# Mutating a minibinder against a PadR family regulator

The target is a transcriptional regulator of the PadR family.

Target sequence: MYLAKRDNGEDRWEAQLRKGALEMAILATLWQSKAYGLEIIRTLEERSQLVLAEGTIYPILSRLKEDAFLTSEWVEADAGHPRKYYALTKAGRERLQKMAEAWVDFSRNLSRLVAPVLSKKELPQ

Starting binder sequence: SADGISWEELEDRLSPEDKARFYEAAFVLHEIYDEISDGEGREAIRRAFYAMKEYFYEKVEAQ

Backbone model:
Amino acid sequence: MYLAKRDNGEDRWEAQLRKGALEMAILATLWQSKAYGLEIIRTLEERSQLVLAEGTIYPILSRLKEDAFLTSEWVEADAGHPRKYYALTKAGRERLQKMAEAWVDFSRNLSRLVAPVLSKKELPQ
Amino acid sequence: SADGISWEELEDRLSPEDKARFYEAAFVLHEIYDEISDGEGREAIRRAFYAMKEYFYEKVEAQ
Repeated sequence: MYLAKRDNGEDRWEAQLRKGALEMAILATLWQSKAYGLEIIRTLEERSQLVLAEGTIYPILSRLKEDAFLTSEWVEADAGHPRKYYALTKAGRERLQKMAEAWVDFSRNLSRLVAPVLSKKELPQ
Repeated sequence: SADGISWEELEDRLSPEDKARFYEAAFVLHEIYDEISDGEGREAIRRAFYAMKEYFYEKVEAQ
């Protein structure tokens, strides 16, 4: 996409953190129903506040399809215009469940570790 | 003519660079389509999708 965007100045650590979560987040948007790319981007923004450029999502969707976690289908009649819908495969659903379980455990443990850093009080000795 | 090729078949023949341009254009057209409430405007966007298909088909065939 060639559009003037406000560059967020995100540091390297923040970028890698978002990159690491992004595949799980994209798969999660497809848990209940198939969607096409614009819908996935809108759902990410609405439900997780992840803002994703169109040029970023396509390579990820393509890789997830190559890995057999997604299928895709061009649909014309129902929409009045062509749309490429993505849906989770059985393998994709299983992968997403494992990713979500791992993420919950990981984030809970890290949150416990960093909680003192976010407190204004020093930890008791 | 692009009438004899599916969207998926065309997509598979595109270079990585052209595939990115194709998806970028499609996303913009979808965004505009969703903002339009009148039938004439929506039909114009639908025609733009098929013009885009023809453009990329001609590009692949010129290779």

All structures and effects on binding are computed predictions, presumably reasonable but not measured.

## Round 1

Only variants that improve binding fit the budget. Does the binder variant p.Phe27His + p.Tyr33Arg qualify?

Result: It doesn't; predicted binding falls sharply. On binder helix 2, Phe27 lies against target Ile41 and Glu54, while Tyr33 meets target His81 and hydrogen-bonds to the backbone of Ala79. The variant cannot be placed reliably, so its contacts are unknown. More polar side chains may suit these surfaces poorly. The starting design remains the running best.

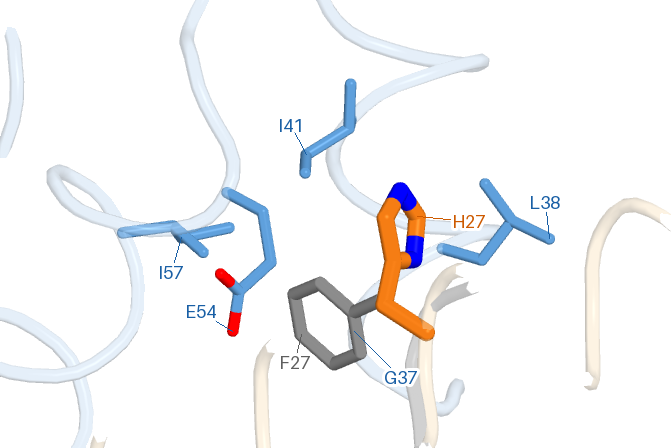
p.Phe27His overlaid on the earlier pose, with the old side chain gray, the new one orange and target residues, including Ile41 and Glu54, blue. Only one of the repeated predictions is pictured each time, with dashes for its possible hydrogen bonds; the text follows the consensus of the predictions, so the two can differ.

## Round 2

Suppose p.Ala26Leu + p.His30Asp is introduced. What happens to binding?

Result: Predicted binding increases. Binder Ala26 makes no lasting contact, whereas the longer leucine reaches target Trp74. Binder His30 rests against target Tyr36, His81 and Arg83; aspartate keeps the Tyr36 contact, hydrogen-bonds to His81 and forms a salt bridge with Arg83. Hydrophobic contact and charge pairing plausibly outweigh the lost hydrogen bonds to the target backbone at Gly80 and Pro82. Both mutations enter the running best.

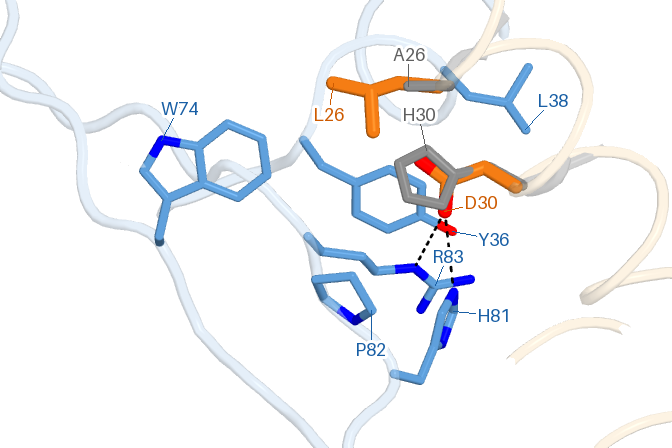
p.Ala26Leu + p.His30Asp with target Tyr36, Trp74, His81 and Arg83.

## Round 3

Will the target be bound less tightly after p.Phe22His + p.Phe49Trp?

Result: Yes, far less tightly, the prediction says. Binder Phe22 touches target Trp74, and binder Phe49, on helix 3, sits against target His81 and Pro82. No dependable arrangement emerges for the variant. Histidine may be too polar, or tryptophan too bulky.

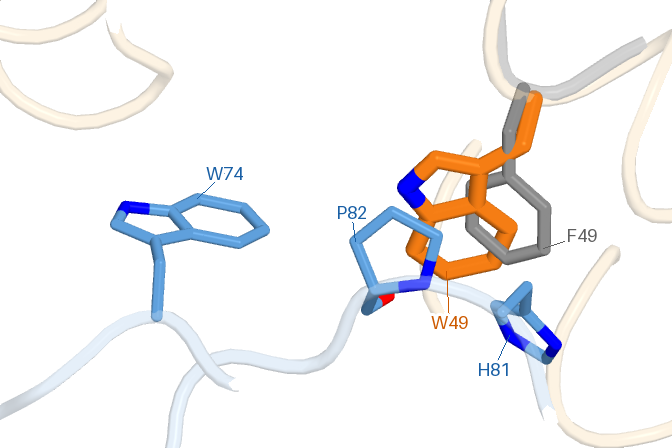
p.Phe49Trp with target Trp74, His81 and Pro82.

## Round 4

Does p.Phe22Val + p.Tyr33His qualify as an improvement worth paying for?

Result: It doesn't; predicted binding is flat. The shorter binder Val22 loses target Trp74, while binder His33 retains target His81 and adds a hydrogen bond to Arg83. Target Glu76 loses its hydrogen bond with binder Trp7 but pairs with binder Arg46. Gains and losses may cancel, and the running best stands.

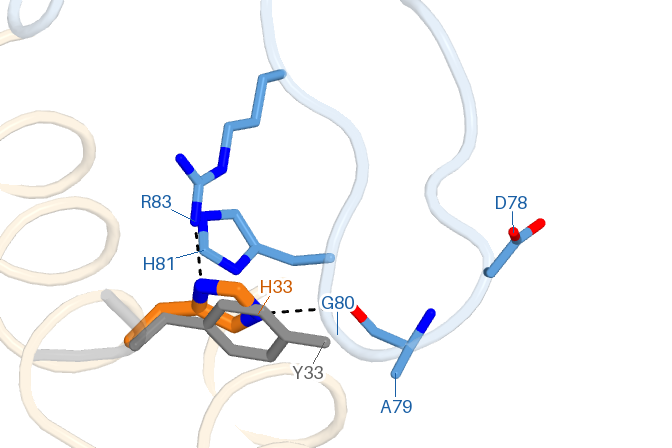
p.Tyr33His with target Gly80, His81 and Arg83.

## Round 5

What happens to binding with p.Glu8Arg + p.Asp30Leu?

Result: Computed binding decreases steeply, and the binder's placement becomes uncertain. Binder Glu8, on helix 1, only grazes target Trp74, but binder Asp30 bonds with target His81 and Arg83. Leucine can supply neither the hydrogen bond nor the salt bridge, a likely cost, though the charge reversal at position 8 may contribute.

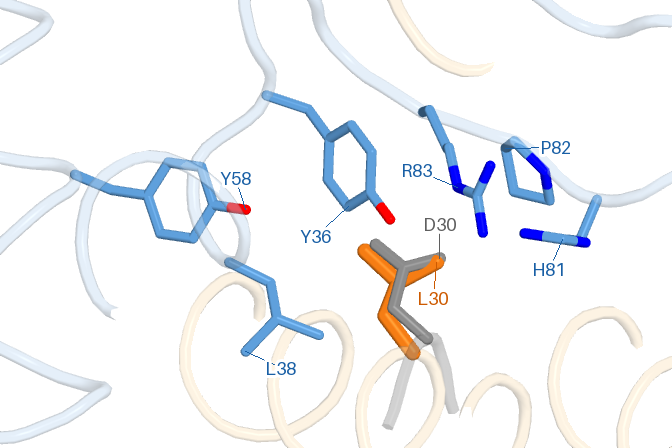
p.Asp30Leu with target Tyr36, His81 and Arg83.

## Round 6

Does p.Glu8Leu + p.Glu11Leu loosen the hold on the target?

Result: Yes, the predicted hold is much looser, with no trustworthy structure for the complex. Binder Glu8 contributes little contact, but Glu11 hydrogen-bonds to target Trp74 and forms a salt bridge with target Lys84. Removing that carboxylate probably deprives helix 1 of an anchor, although neither mutation is tested alone.

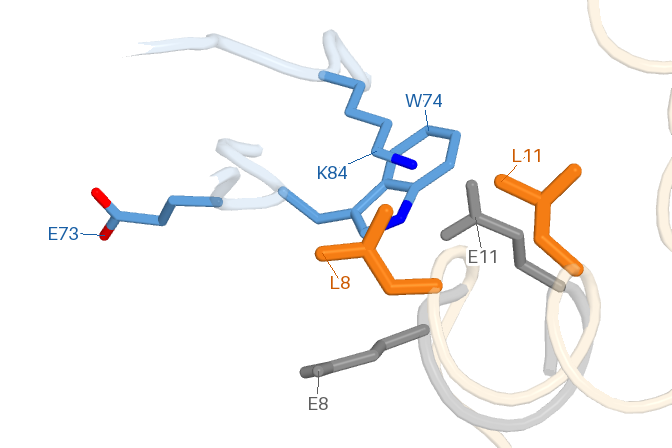
p.Glu8Leu + p.Glu11Leu overlaid on the earlier pose, with target Glu73, Trp74 and Lys84.

## Round 7

If only tighter binders get funded, does p.Glu24Arg + p.Asp34Ser qualify?

Result: It doesn't; modelled binding is about the same. Binder Arg24 turns a like-charge approach to target Glu54 into a salt bridge. Binder Ser34, however, gives up aspartate's salt bridges to target Arg42 and Arg83 and its hydrogen bond to Tyr36. These changes may offset each other, and neither is kept.

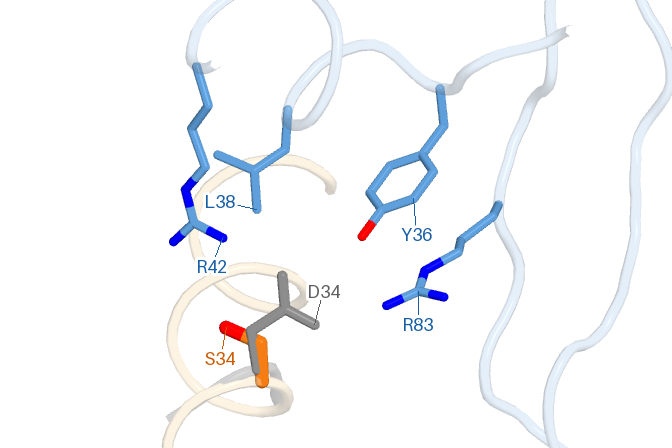
p.Asp34Ser with target Tyr36, Arg42 and Arg83.

## Round 8

How does binding respond to p.Tyr23Arg + p.Tyr33Leu?

Result: Predicted binding drops a long way. Binder Arg23 still touches target Tyr58 but lacks tyrosine's hydrogen bond to target Lys84, and its positive charge may be unwelcome near that lysine. Binder Leu33 still meets target His81. These modest contact changes do not fully explain so large a drop.

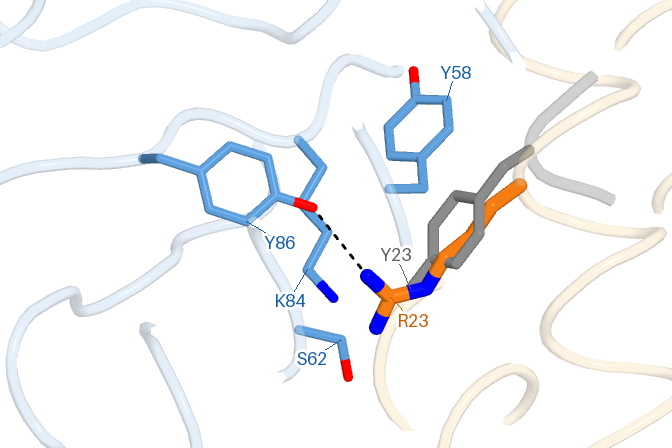
p.Tyr23Arg with target Tyr58, Ser62, Lys84 and Tyr86.

## Round 9

Is the target held less tightly after p.Phe22Arg + p.Tyr33Phe?

Result: Yes, much less tightly in the prediction, which offers no reliable new contacts. Binder position 22 acquires a charge where phenylalanine meets target Trp74, and position 33 loses its hydroxyl near target His81. Together with rounds 3 and 4, this suggests that position 22 tolerates shrinking better than becoming polar, though each case involves a second mutation.

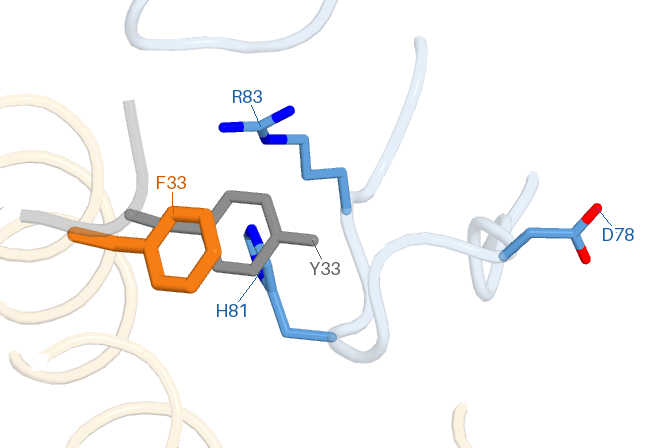
p.Tyr33Phe with target Asp78, His81 and Arg83.

## Round 10

Does p.Phe49Glu + p.Tyr50Trp earn a place in a budget reserved for improvements?

Result: It doesn't; computed binding stays level. Binder Glu49 remains against target Pro82 and replaces packing with a hydrogen bond at His81. Binder Trp50 loses tyrosine's hydrogen bond to target Glu76, while binder Phe27 gains contact with target Tyr58. The exchanges appear to balance, and the running best is unchanged.

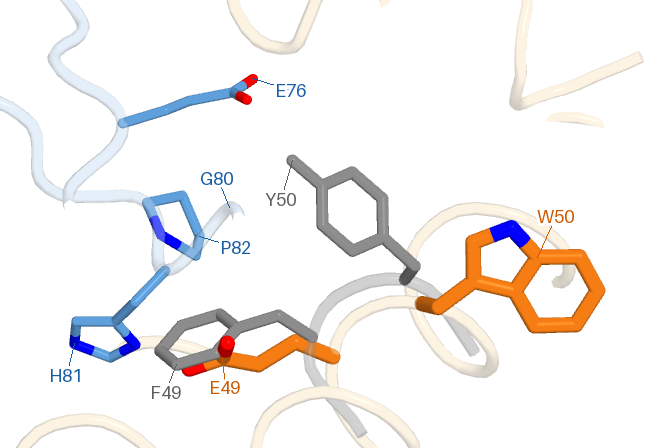
p.Phe49Glu + p.Tyr50Trp with target Glu76, His81 and Pro82.

## Round 11

Suppose the binder carries p.Ala2Ser + p.Ser37Gly. What happens to binding?

Result: Predicted binding stays put. Both positions lie in binder loops with no persistent target contact before or after, which probably explains the indifference. Neither mutation is carried forward.

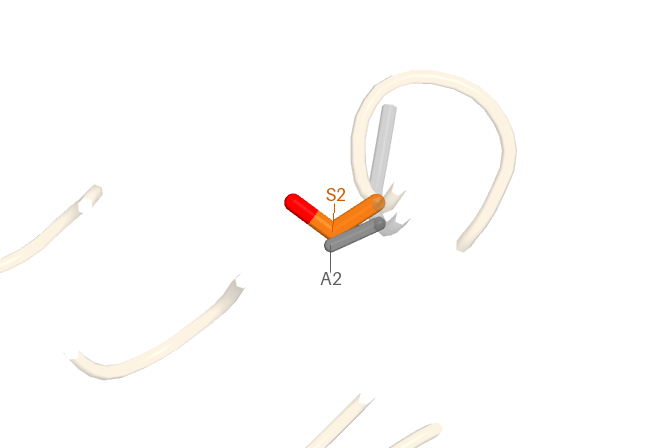
p.Ala2Ser, with no target residue near enough to draw.

## Round 12

Will the target be bound less tightly after p.Phe27Ile + p.Tyr50Leu?

Result: No, it is predicted to be bound more tightly. Binder Ile27 keeps phenylalanine's contacts with target Leu38, Ile41 and Glu54 and adds Tyr58, so a branched aliphatic side chain may fit this largely hydrophobic patch better. Binder Leu50 gives up the hydrogen bond to target Glu76, which again looks dispensable. Elsewhere, binder Arg46 pairs with target Asp78, while binder Asp30 and Asp34 lose touch with target Tyr36. Both mutations join the running best.

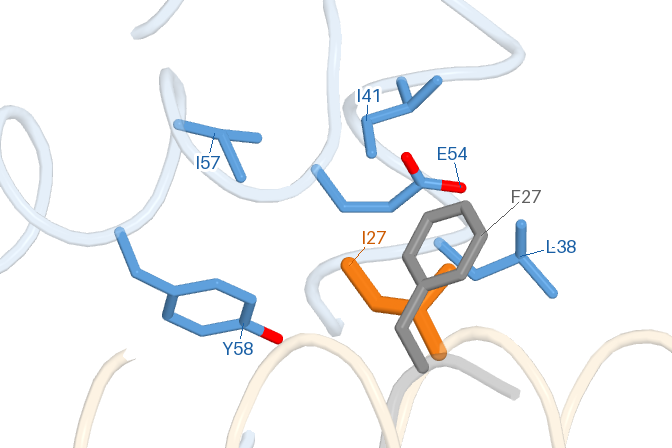
p.Phe27Ile with target Leu38, Ile41, Glu54 and Tyr58.

## Round 13

With money only for stronger binders, does p.Glu11Ile + p.Asp30Thr qualify?

Result: It doesn't; expected binding falls heavily, and no convincing bound position is found. The mutations remove the binder carboxylates that pair with target Lys84 and Arg83. Echoing rounds 5 and 6, this suggests that those charges matter, without separating their contributions.

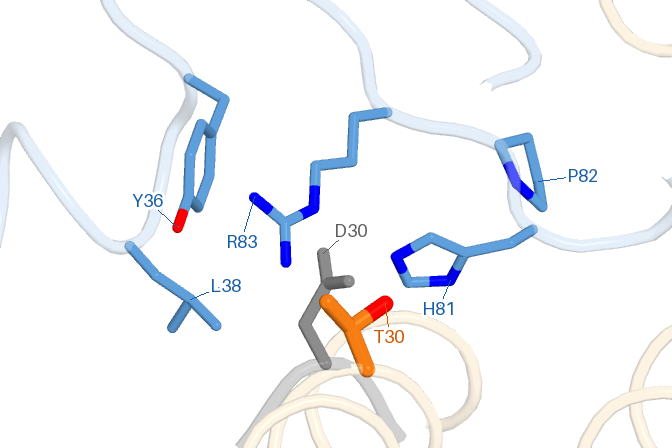
p.Asp30Thr with target Tyr36, His81 and Arg83.

## Round 14

What does p.Glu8Thr + p.Glu24Leu do to binding?

Result: Modelled binding decreases. Binder Glu8 rests against target Trp74 in the running best, whereas the shorter threonine hardly reaches it. Binder position 24 shifts from target Gly55 to Glu54, setting a nonpolar leucine beside a charged residue. Either change could be responsible.

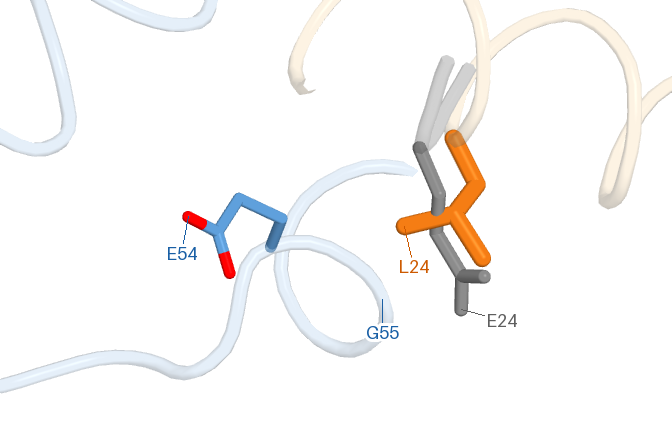
p.Glu24Leu with target Glu54 and Gly55.

## Round 15

Is the target gripped less tightly with p.Glu8Gln + p.Asp34Ser?

Result: No, about equally tightly, by prediction. Binder Gln8 preserves the contact with target Trp74. Binder Ser34 exchanges salt bridges with target Arg42 and Arg83 for a hydrogen bond to that same Arg42. As in round 7, the charge at position 34 seems replaceable. The running best stands.

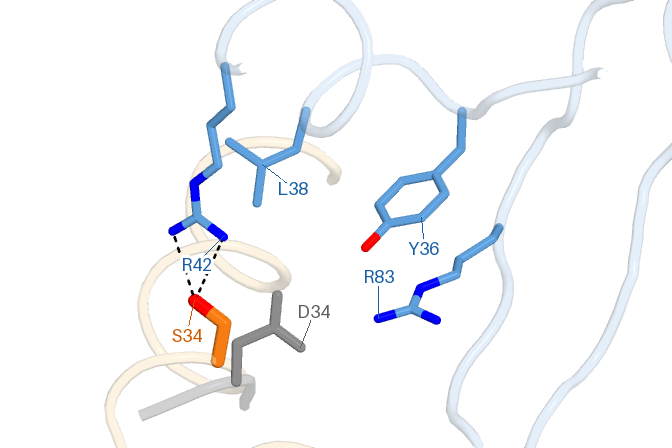
p.Asp34Ser with target Tyr36, Leu38, Arg42 and Arg83.

## Round 16

Does p.Leu29Phe + p.Tyr33Gln qualify when only gains in binding count?

Result: It qualifies; predicted binding rises greatly. Binder Leu29 has no stable target contact, but Phe29 lies against target His81, with a backbone hydrogen bond as well. Binder Gln33 trades tyrosine's hydrogen bond to target Asp78 for one to the His81 backbone, and nestles against Gly80, His81 and Arg83.

Binder Asp30 and Asp34 also regain target Tyr36, although some bonds disappear, including that from Asp30 to target His81. An aromatic ring and a flexible amide plausibly enclose this target loop more closely, but neither earns the credit alone. Both enter the running best.

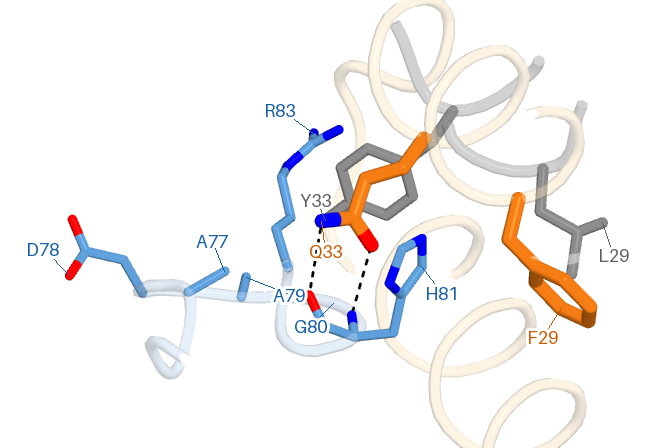
p.Leu29Phe + p.Tyr33Gln with target Asp78, Gly80, His81 and Arg83.

## Round 17

What happens to binding after p.Phe29Tyr + p.Asp30His?

Result: Predicted binding decreases sharply. Binder Tyr29 loses target His81, and binder His30 touches target Arg83 without the salt bridge. Binder Gln33 also loses its hydrogen bond to the target loop. The added hydroxyl, the missing charge or both may unsettle this cluster.

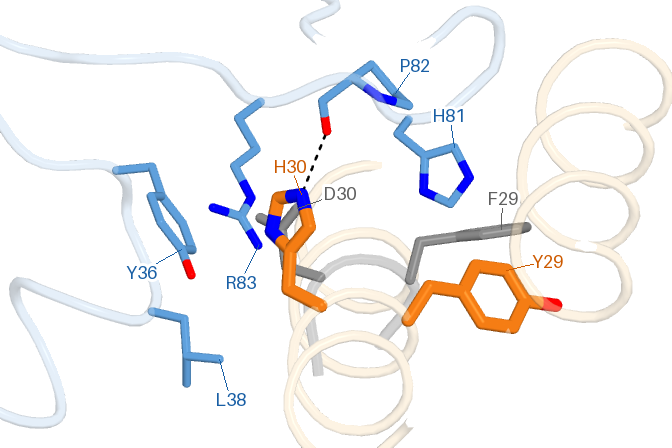
p.Phe29Tyr + p.Asp30His with target Tyr36, His81, Pro82 and Arg83.

## What the predictions favor

The best design overall comes from round 16 and is predicted to bind far better than the start. It carries p.Ala26Leu + p.Phe27Ile + p.Leu29Phe + p.His30Asp + p.Tyr33Gln + p.Tyr50Leu.

Final binder sequence: SADGISWEELEDRLSPEDKARFYEALIVFDEIQDEISDGEGREAIRRAFLAMKEYFYEKVEAQ

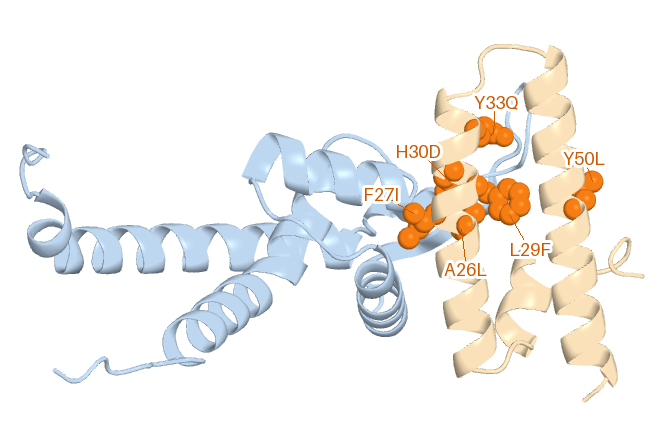
The final complex, with the target pale blue, the binder pale orange and side chains that differ from the start as orange spheres.

Because the mutations come in pairs, preferences at single positions are inferences. Around target His81 and Arg83, the predictions favor a binder with phenylalanine at 29, aspartate at 30 and a neutral hydrogen-bonding side chain, such as glutamine, at 33. Target Trp74 suits hydrophobic neighbors, supplied by binder Trp7, Phe22 and Leu26. Binder Glu11 and Tyr23 provide polar partners for target Lys84, and binder Ile27 offers a branched nonpolar surface to target Tyr58.

Binder positions 34 and 50 and loop positions 2 and 37 look more forgiving. The predictions favor avoiding loss of the carboxylates at binder positions 11 and 30, polar residues at 22 or 27, arginine at 23 and, more tentatively, extra bulk at 49 or a hydroxyl on the ring at 29.